Designing an antibody Fv against a Bradyrhizobium DUF892 family protein

The target is a DUF892 family protein from Bradyrhizobium, or possibly one domain of it. Its binding site is helical and mixes charged, polar and hydrophobic side chains. All structures and binding outcomes described here are computed, and none has been measured.

Target sequence: MSRSVELIVEGYVRLNDRDALEGILTHRQDLLRQLVAVTGVDPKQAIAQVSEEITIIEAGLATLVPE

Starting Fv: VH: EVQLLESGPELVRLGASVKVSCKASGYTFTSYNIYWVKQSHGKSLEWIGYISPGDGGTSYNQKFKGKATLTVDKSSSTAFMHLNSLTSEDSAVYYCARFGRLGPSLIPLAYWGQGTSVTVSS VL: DIVMTQAAPSVPVTPGESVSISCRSSKSLLIPNGSNYLYWFLQRPGQSPQLLIYRASNRASGVPDRFSGSGSGTAFTLRISKVEAEDVGVYYCMQDLYYPFTFGGGTKLDVK

Folding the sequences together gives this model.
């Protein structure tokens, strides 16, 4: 669920932990690429969920203070 | 500043092997994937694959599996690409590139090395 | 593999004029959050490629605002207003939504 990702991102934003947020974003982008490659059964709901999670993570990254 | 410095030009014989290096500086080497790209004369750019320097994990374009092997040496902050069984089709300029942060997004191929020319002679 | 098509292999242009370069993808690069996984690079003679535009419409750091990207889904355009002599080179589009990542064939901008 996207709410657990929201909580994780909020935690890392409070810590100003760019590396952690970028790590999660990298994993979600890789998952997206795996999902779009699936043939046969169309995983539209999973793609939409991962896309929403990417939005949440990127929004968190946008709030970090410059180092 | 982020810098990727590749090894110098290579002239090699058919059937031989070559190892191209990409020395990274200006950032924490283990934090960022290194991508490799081929540019043949008269052809566009082709993505070869990437390596994650932290754990050595790799991902390859299927076209280059068996041709290219990607490795890293963490102690020298250097990535390597090994090309085996060279043919004339392997003659190209080879680039290493690093992903980078642009706004809130992570973008592959944001920083590039200067390129290594590999010429395979008969 | 996703085919990226740049229909024009070269475009001659005079400094001060504007030009548009087109790119088409064989599959949609748009994901449900509205992002398009499409990028533009410039390769000047004798140099490495340089990222100009990421996610279809965002300029990379240090890229002049005369460069702009537009389009969505399968059709994308790079516009260069008031072309300068330093803009000479080959322009490539690229996608990174599908493995393997693929580039267009390039459009050479001949600045007179």
């Amino acid at each position: 669920m996207s709410r657990s990702v929201e909580l994780i991102v909020e935690g890392y934003v409070r810590l100003n932990d760019r590396d952690a947020l970028e790590g999660i974003l990298t994993h979600r982008q890789d998952l997206l690429r795996q999902l779009v490659a699936v043939t046969g059964v169309d995983p539209k709901q999973a793609i939409a969920q991962v896309s929403e999670e990417i939005t949440i993570i990127e929004a968190g990254l946008a709030t970090l203070v410059p180092e | 500043e982020v810098q990727l410095l590749e090894s110098g030009p290579e002239l090699v014989r058919l059937g031989a092997s070559v190892k191209v290096s990409c020395k990274a500086s200006g950032y924490t080497f283990t934090s960022y994937n290194i991508y490799w790209v081929k540019q043949s004369h008269g052809k566009s750019l082709e993505w070869i694959g990437y390596i994650s320097p932290g754990d050595g994990g790799t991902s390859y374009n299927q076209k280059f599996k068996g041709k290219a092997t990607l490795t890293v040496d963490k102690s020298s902050s250097t990535a390597f690409m090994h090309l085996n069984s060279l043919t004339s089709e392997d003659s190209a300029v080879y680039y290493c590139a690093r992903f980078g942060r642009l706004g809130p997004s992570l973008i592959p191929l944001a920083y590039w090395g200067q390129g290594t020319s590999v010429t395979v002679s008969s | 593999d996703i085919v990226m098509t740049q229909a024009a292999p070269s475009v001659p242009v005079t400094p001060g004029e504007s030009v548009s370069i087109s790119c088409r993808s064989s599959k949609s690069l748009l994901i449900p959050n509205g992002s398009n996984y499409l990028y533009w690079f410039l390769q000047r003679p004798g140099q490495s490629p340089q990222l100009l535009i990421y996610r279809a419409s965002n300029r990379a750091s240090g890229v002049p605002d005369r460069f702009s990207g537009s389009g969505s889904g399968t059709a994308f355009t790079l516009r260069i207003s008031k072309v300068e002599a330093e803009d000479v080179g080959v322009y490539y589009c690229m996608q990174d939504l599908y493995y393997p990542f693929t580039f267009g064939g390039g459009t050479k901008l001949d600045v007179k």

Antibody residues carry the prefix H: (heavy) or L: (light) and are numbered sequentially along each chain; target residues have no prefix. At the start, CDR-H3 lies against Arg18, Glu22, Leu25, Glu58 and Ala62. CDR-L1 covers Leu32 and the surface from Ile47 to Thr55, CDR-L2 reaches Glu58, and CDR-L3 meets Asp30, Leu32, Arg33 and Val36. Each variant is made from and compared with the reference, the best design up to that point.

The first variant has isoleucine in place of H:Tyr32 and tyrosine in place of H:Leu106. Predicted affinity decreases sharply. In the reference, H:Tyr32 only grazes Glu22, while H:Leu106 packs against Glu22 and Leu25. The variant cannot be placed on the target with confidence, so its contacts are unknown. Tyrosine may be too bulky for the leucine's space, but either replacement could be responsible.

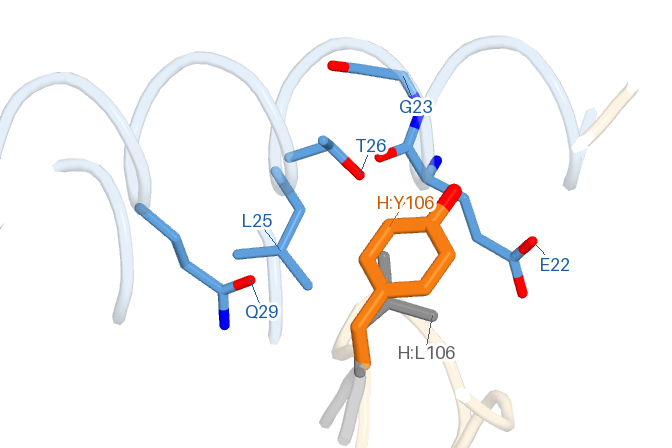
Tyrosine in place of H:Leu106, overlaid on the reference pose near Glu22, Leu25 and Thr26, with the old side chain gray, the new one orange and target residues blue. The close-ups each come from a single predicted structure, whose polar contacts are dashed; some don't hold up in repeat predictions, and the text doesn't count them.

With valine in place of L:Ile31, computed binding goes down. The isoleucine rests against Leu32, whereas valine, one carbon smaller, only brushes Leu32 and Ser51. This hydrophobic contact appears to need the longer reach.

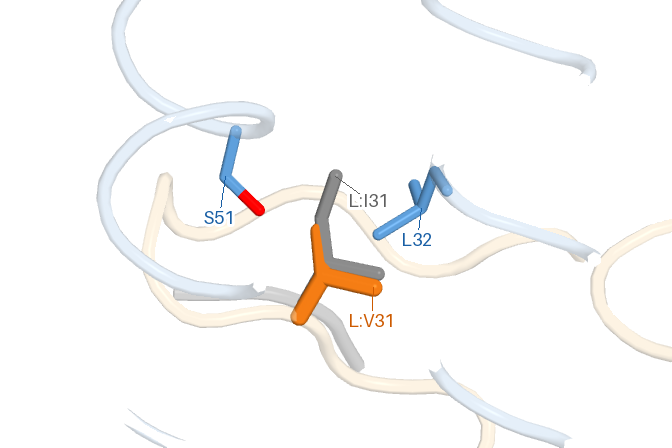
Valine in place of L:Ile31, with Leu32 and Ser51.

Glutamine in place of H:Phe99 is predicted to be beneficial. The phenylalanine has no stable contact with the target, but the glutamine hydrogen-bonds to Thr26, and H:Ser105 gains packing against Glu58. An amide offers the threonine hydroxyl a partner that a phenyl ring cannot, which plausibly accounts for the gain. This variant becomes the reference.

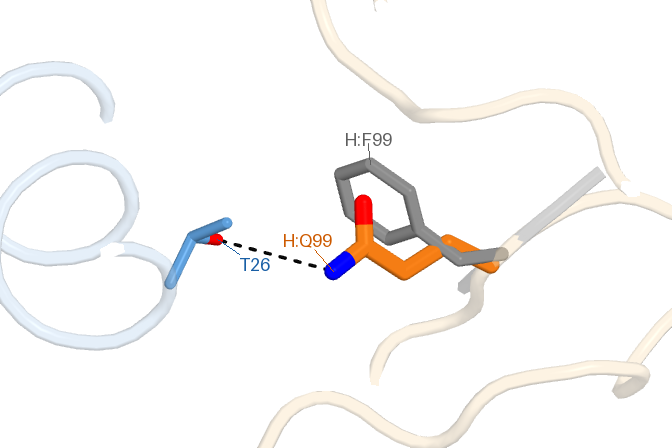
Glutamine in place of H:Phe99, with Thr26.

Asparagine in place of H:Ser52, together with tyrosine in place of L:Ser35, leaves computed binding about level. Neither serine engages the target, nor does the asparagine. The tyrosine packs against Glu58 and hydrogen-bonds to it, while H:Ser105 loses its packing there. Neither replacement is kept.

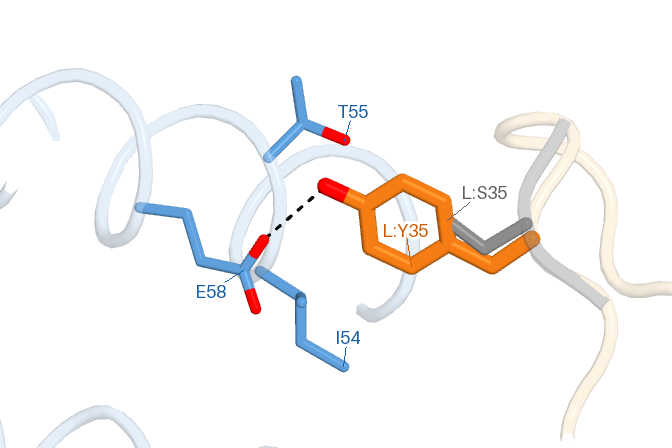
Tyrosine in place of L:Ser35, with Ile54, Thr55 and Glu58.

On its own, tyrosine in place of L:Ser35 is predicted to be neutral. The same exchange occurs at Glu58, suggesting that the tyrosine trades one contact for another and that H:Asn52 made little difference. The reference stands.

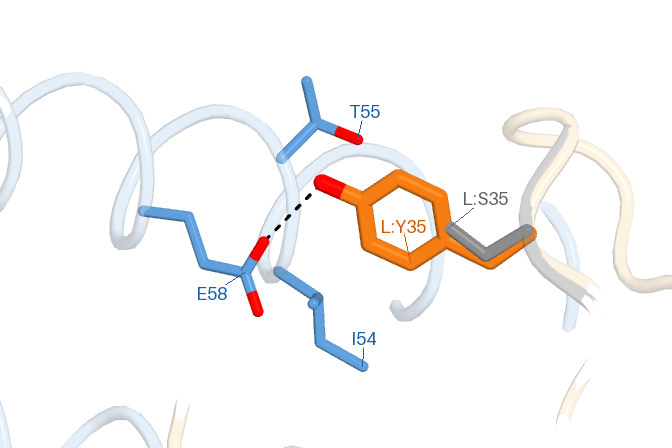
The single replacement of L:Ser35 by tyrosine, with Ile54, Thr55 and Glu58.

Isoleucine in place of H:Pro108 is expected to hurt. Both residues make only marginal contact with Arg33, but H:Ser105 loses its hydrogen bond and packing with Glu58. The branched side chain may shift CDR-H3 enough to disturb this neighbour.

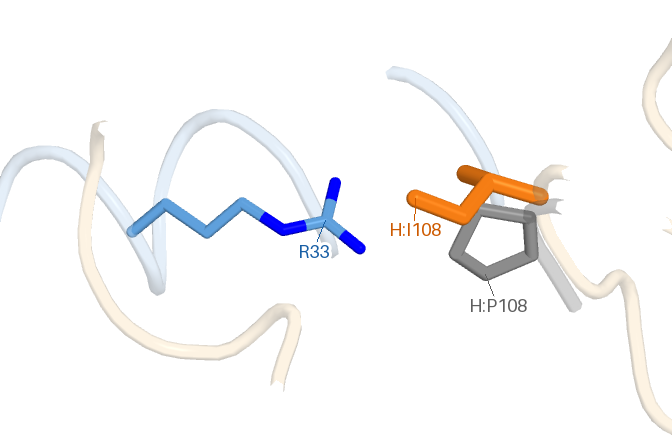
Isoleucine in place of H:Pro108, with Arg33.

With serine in place of H:Pro108, predicted affinity is essentially unchanged. The serine hydrogen-bonds to Arg33, and H:Ser105 keeps its hydrogen bond to Glu58, though not its packing. Proline is thus not essential, and a small polar residue seems easier to accommodate than isoleucine. The reference retains proline.

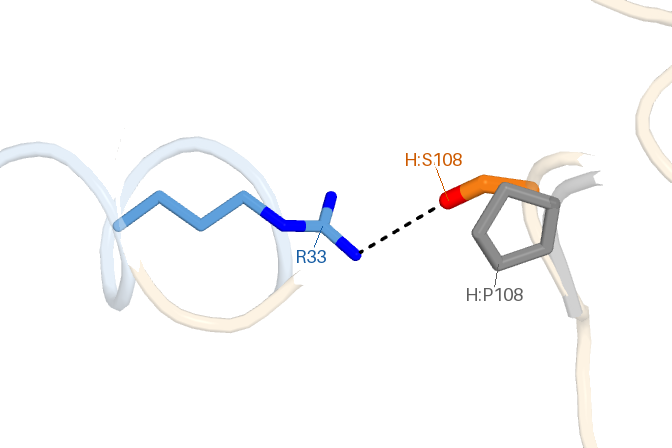
Serine in place of H:Pro108, with Arg33.

The next variant combines arginine in place of H:Asn33 with asparagine in place of H:Asp55. Computed binding goes up. H:Asn33 hardly reaches Thr26, whereas the longer arginine packs against it and forms a salt bridge with Asp30, despite lying near the target's positive Arg33. Position H:55 has no stable contact in either form. The salt bridge is the likelier cause, although removing a negative charge could also help near this acidic surface. Both replacements enter the reference.

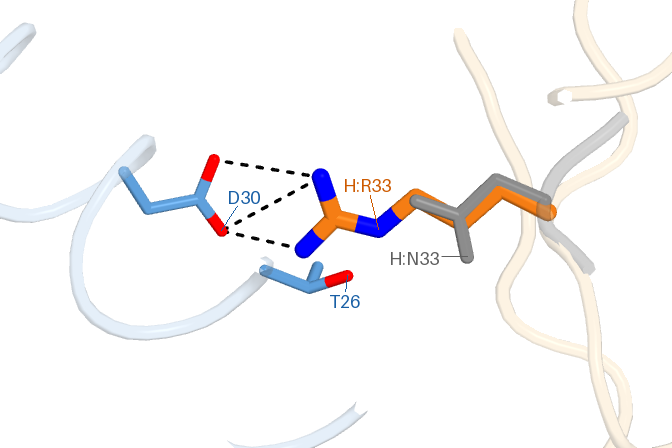
Arginine in place of H:Asn33, with Thr26 and Asp30.

Glutamate in place of H:Gln99 and asparagine in place of L:Tyr99 are together predicted to be neutral. The glutamate loses the hydrogen bond to Thr26, and the asparagine gives up the tyrosine's hydrogen bond to Asp30 and packing against Arg33. H:Tyr32 also stops packing against Glu22, while L:Arg55 gains a hydrogen bond to Gln29. The contacts do not readily explain why so much loss is tolerated. The pair is not carried forward.

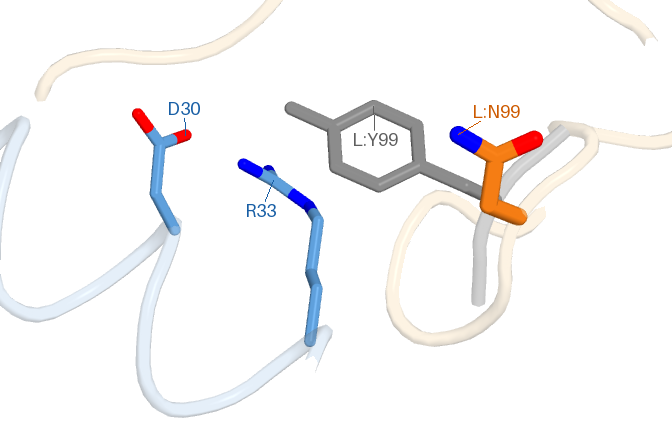
Asparagine in place of L:Tyr99, with Asp30 and Arg33.

Predicted affinity decreases with glutamine in place of H:Arg33. Shorter and uncharged, glutamine loses the salt bridge to Asp30 and merely skims Thr26. This single replacement supports the inference that the arginine's length and charge outweigh any repulsion from the target's Arg33.

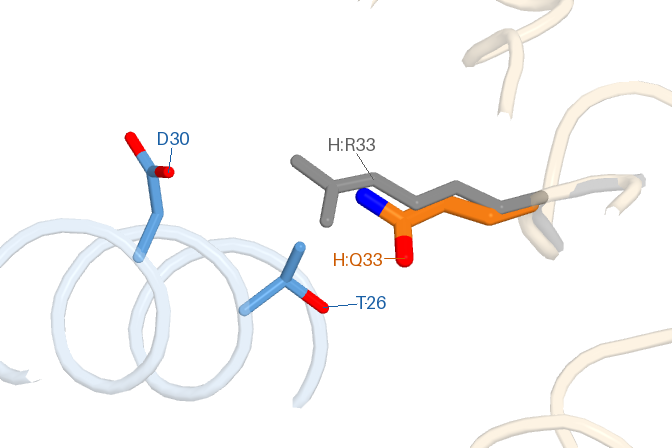
Glutamine in place of H:Arg33, with Thr26 and Asp30.

Glutamate in place of H:Tyr32, paired with tyrosine in place of H:Arg101, is predicted to be deleterious. In this reference H:Tyr32 packs against Glu22 and hydrogen-bonds to it; glutamate instead sets one negative charge beside another. H:Tyr101 exchanges the arginine's salt bridges with Glu22 and Glu67 for a hydrogen bond to Thr26 and packing against Glu22 and Leu25. L:Tyr37 gains contact with Gln29, but H:Gln99, H:Ser105 and H:Leu106 lose interactions with Thr26, Glu58 and Glu22, respectively. Charge repulsion and a disturbed CDR-H3 may both contribute.

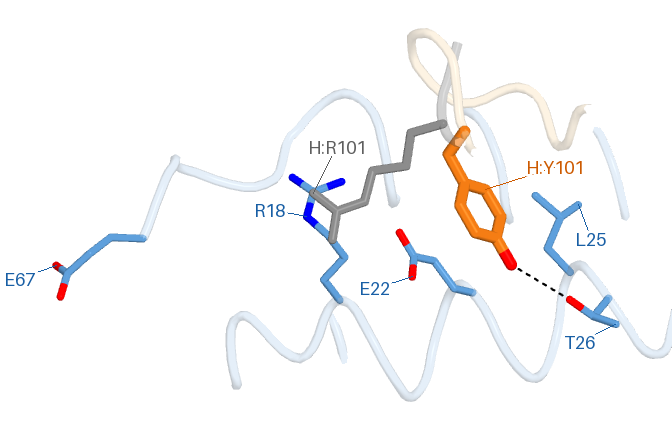
Tyrosine in place of H:Arg101, with Arg18, Glu22, Leu25, Thr26 and Glu67.

With aspartate in place of L:Asn33, computed binding goes down steeply. The asparagine packs against Ser51 and hydrogen-bonds to the Ser51 backbone and to Thr55. Aspartate keeps the Thr55 bond but loses the packing, and now bonds to Ser51 through its own backbone. The distant salt bridge between H:Arg101 and Glu67 also disappears. Since the two side chains are nearly identical in shape, the likely cause is chemical: a carboxylate cannot donate a hydrogen bond to a backbone carbonyl, and its charge is costly to bury.

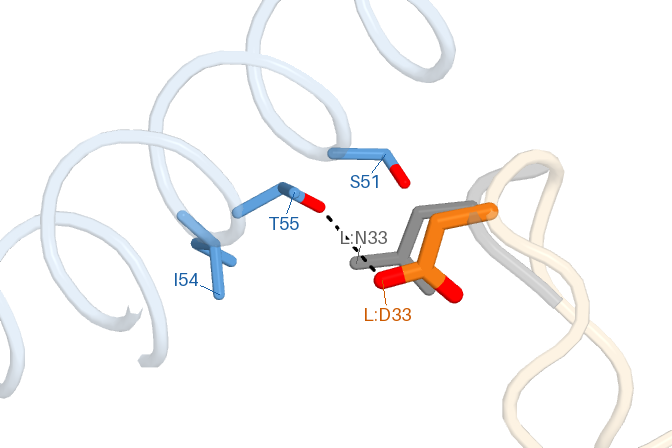
Aspartate in place of L:Asn33, with Ser51, Ile54 and Thr55.

Glycine in place of H:Tyr32 and phenylalanine in place of L:Asn33 are together expected to hurt. Glycine gives up the contact with Glu22. Phenylalanine packs against Ser51 and Glu52 but cannot reproduce the asparagine's hydrogen bonds. Either loss could explain the result. The decline is smaller than with aspartate, consistent with charge being especially unwelcome at L:33.

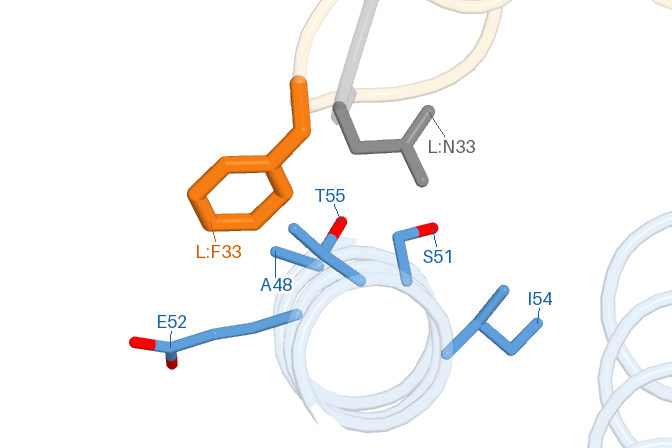
Phenylalanine in place of L:Asn33, with Ala48, Ser51, Glu52 and Thr55.

Predicted affinity increases with asparagine in place of H:Arg101 and histidine in place of H:Pro104. The arginine forms salt bridges with Glu22 and Glu67 but also presses against the like-charged Arg18; the asparagine makes only faint contact with Glu22. Histidine keeps the proline's packing against Ala62 but not Glu58, and H:Gln99 loses its bond to Thr26. The contacts, mostly losses, do not explain the gain well, though relief of repulsion from Arg18 or a more relaxed loop may contribute. Both replacements pass into the reference.

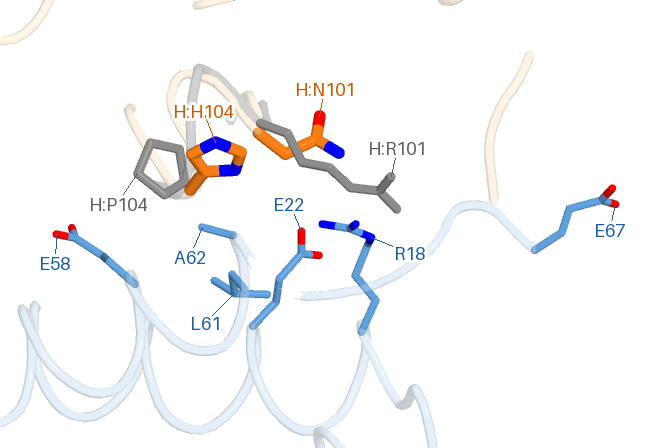
Histidine in place of H:Pro104 and asparagine in place of H:Arg101, with Arg18, Glu22, Glu58, Ala62 and Glu67.

Asparagine in place of H:His104, combined with glutamate in place of L:Asp96, is predicted to be strongly deleterious. The asparagine still packs against Ala62. The glutamate preserves the aspartate's salt bridge and backbone hydrogen bond with Arg33 and adds packing, while L:Tyr99 gains a hydrogen bond to the same residue. These contacts do not account for the decline, which cannot be assigned to either replacement.

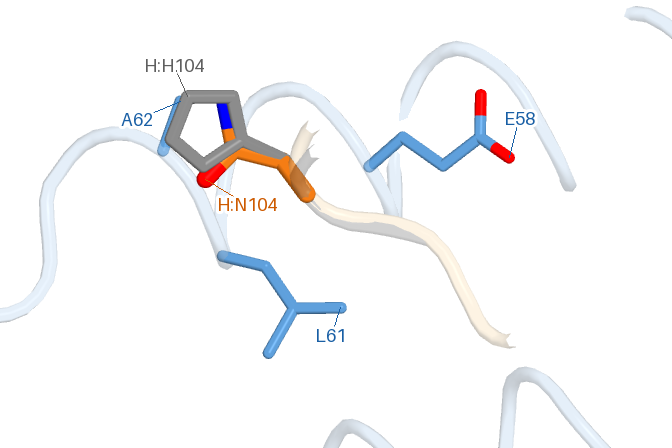
Asparagine in place of H:His104, with Glu58, Leu61 and Ala62.

The best design overall therefore carries H:Arg33, H:Asn55, H:Gln99, H:Asn101 and H:His104, with the light chain unchanged. Its predicted binding is far stronger than that of the starting Fv, and its interface is modelled with confidence.

Final Fv: VH: EVQLLESGPELVRLGASVKVSCKASGYTFTSYRIYWVKQSHGKSLEWIGYISPGNGGTSYNQKFKGKATLTVDKSSSTAFMHLNSLTSEDSAVYYCARQGNLGHSLIPLAYWGQGTSVTVSS VL: DIVMTQAAPSVPVTPGESVSISCRSSKSLLIPNGSNYLYWFLQRPGQSPQLLIYRASNRASGVPDRFSGSGSGTAFTLRISKVEAEDVGVYYCMQDLYYPFTFGGGTKLDVK

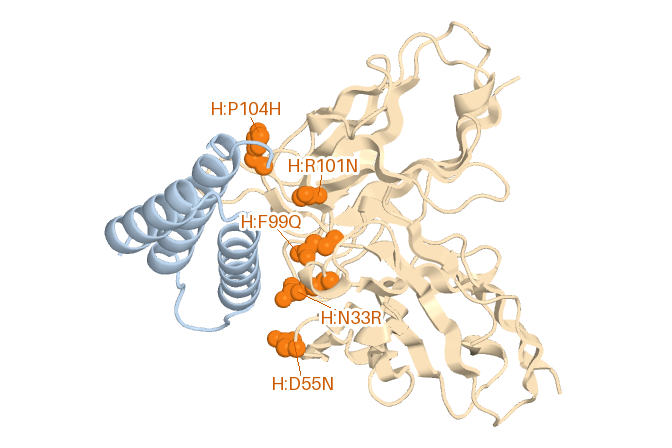
The final complex, with the target pale blue, the Fv pale orange and the side chains that differ from the start as orange spheres.

Against this target, the predictions favor a neutral amide at L:33 for Ser51 and Thr55, a hydrophobic side chain with isoleucine's reach at L:31 for Leu32, and a long positive one at H:33 for Asp30. The modelled interface also rests on H:Tyr32 and H:Leu106 around Glu22 and Leu25, H:Ser105 and L:Arg55 at Glu58, and L:Asp96 at Arg33, although none was replaced alone. Glutamine is preferred to phenylalanine at H:99, even though its bond to Thr26 does not persist, and H:Asn101 and H:His104 are supported only as a pair. The predictions argue against a negative charge at L:33, shorter side chains at L:31 or H:33, isoleucine at H:108 and, less certainly, an acid facing Glu22. Added contacts at Glu58 or Arg33 bring no predicted gain where they come at the expense of existing ones.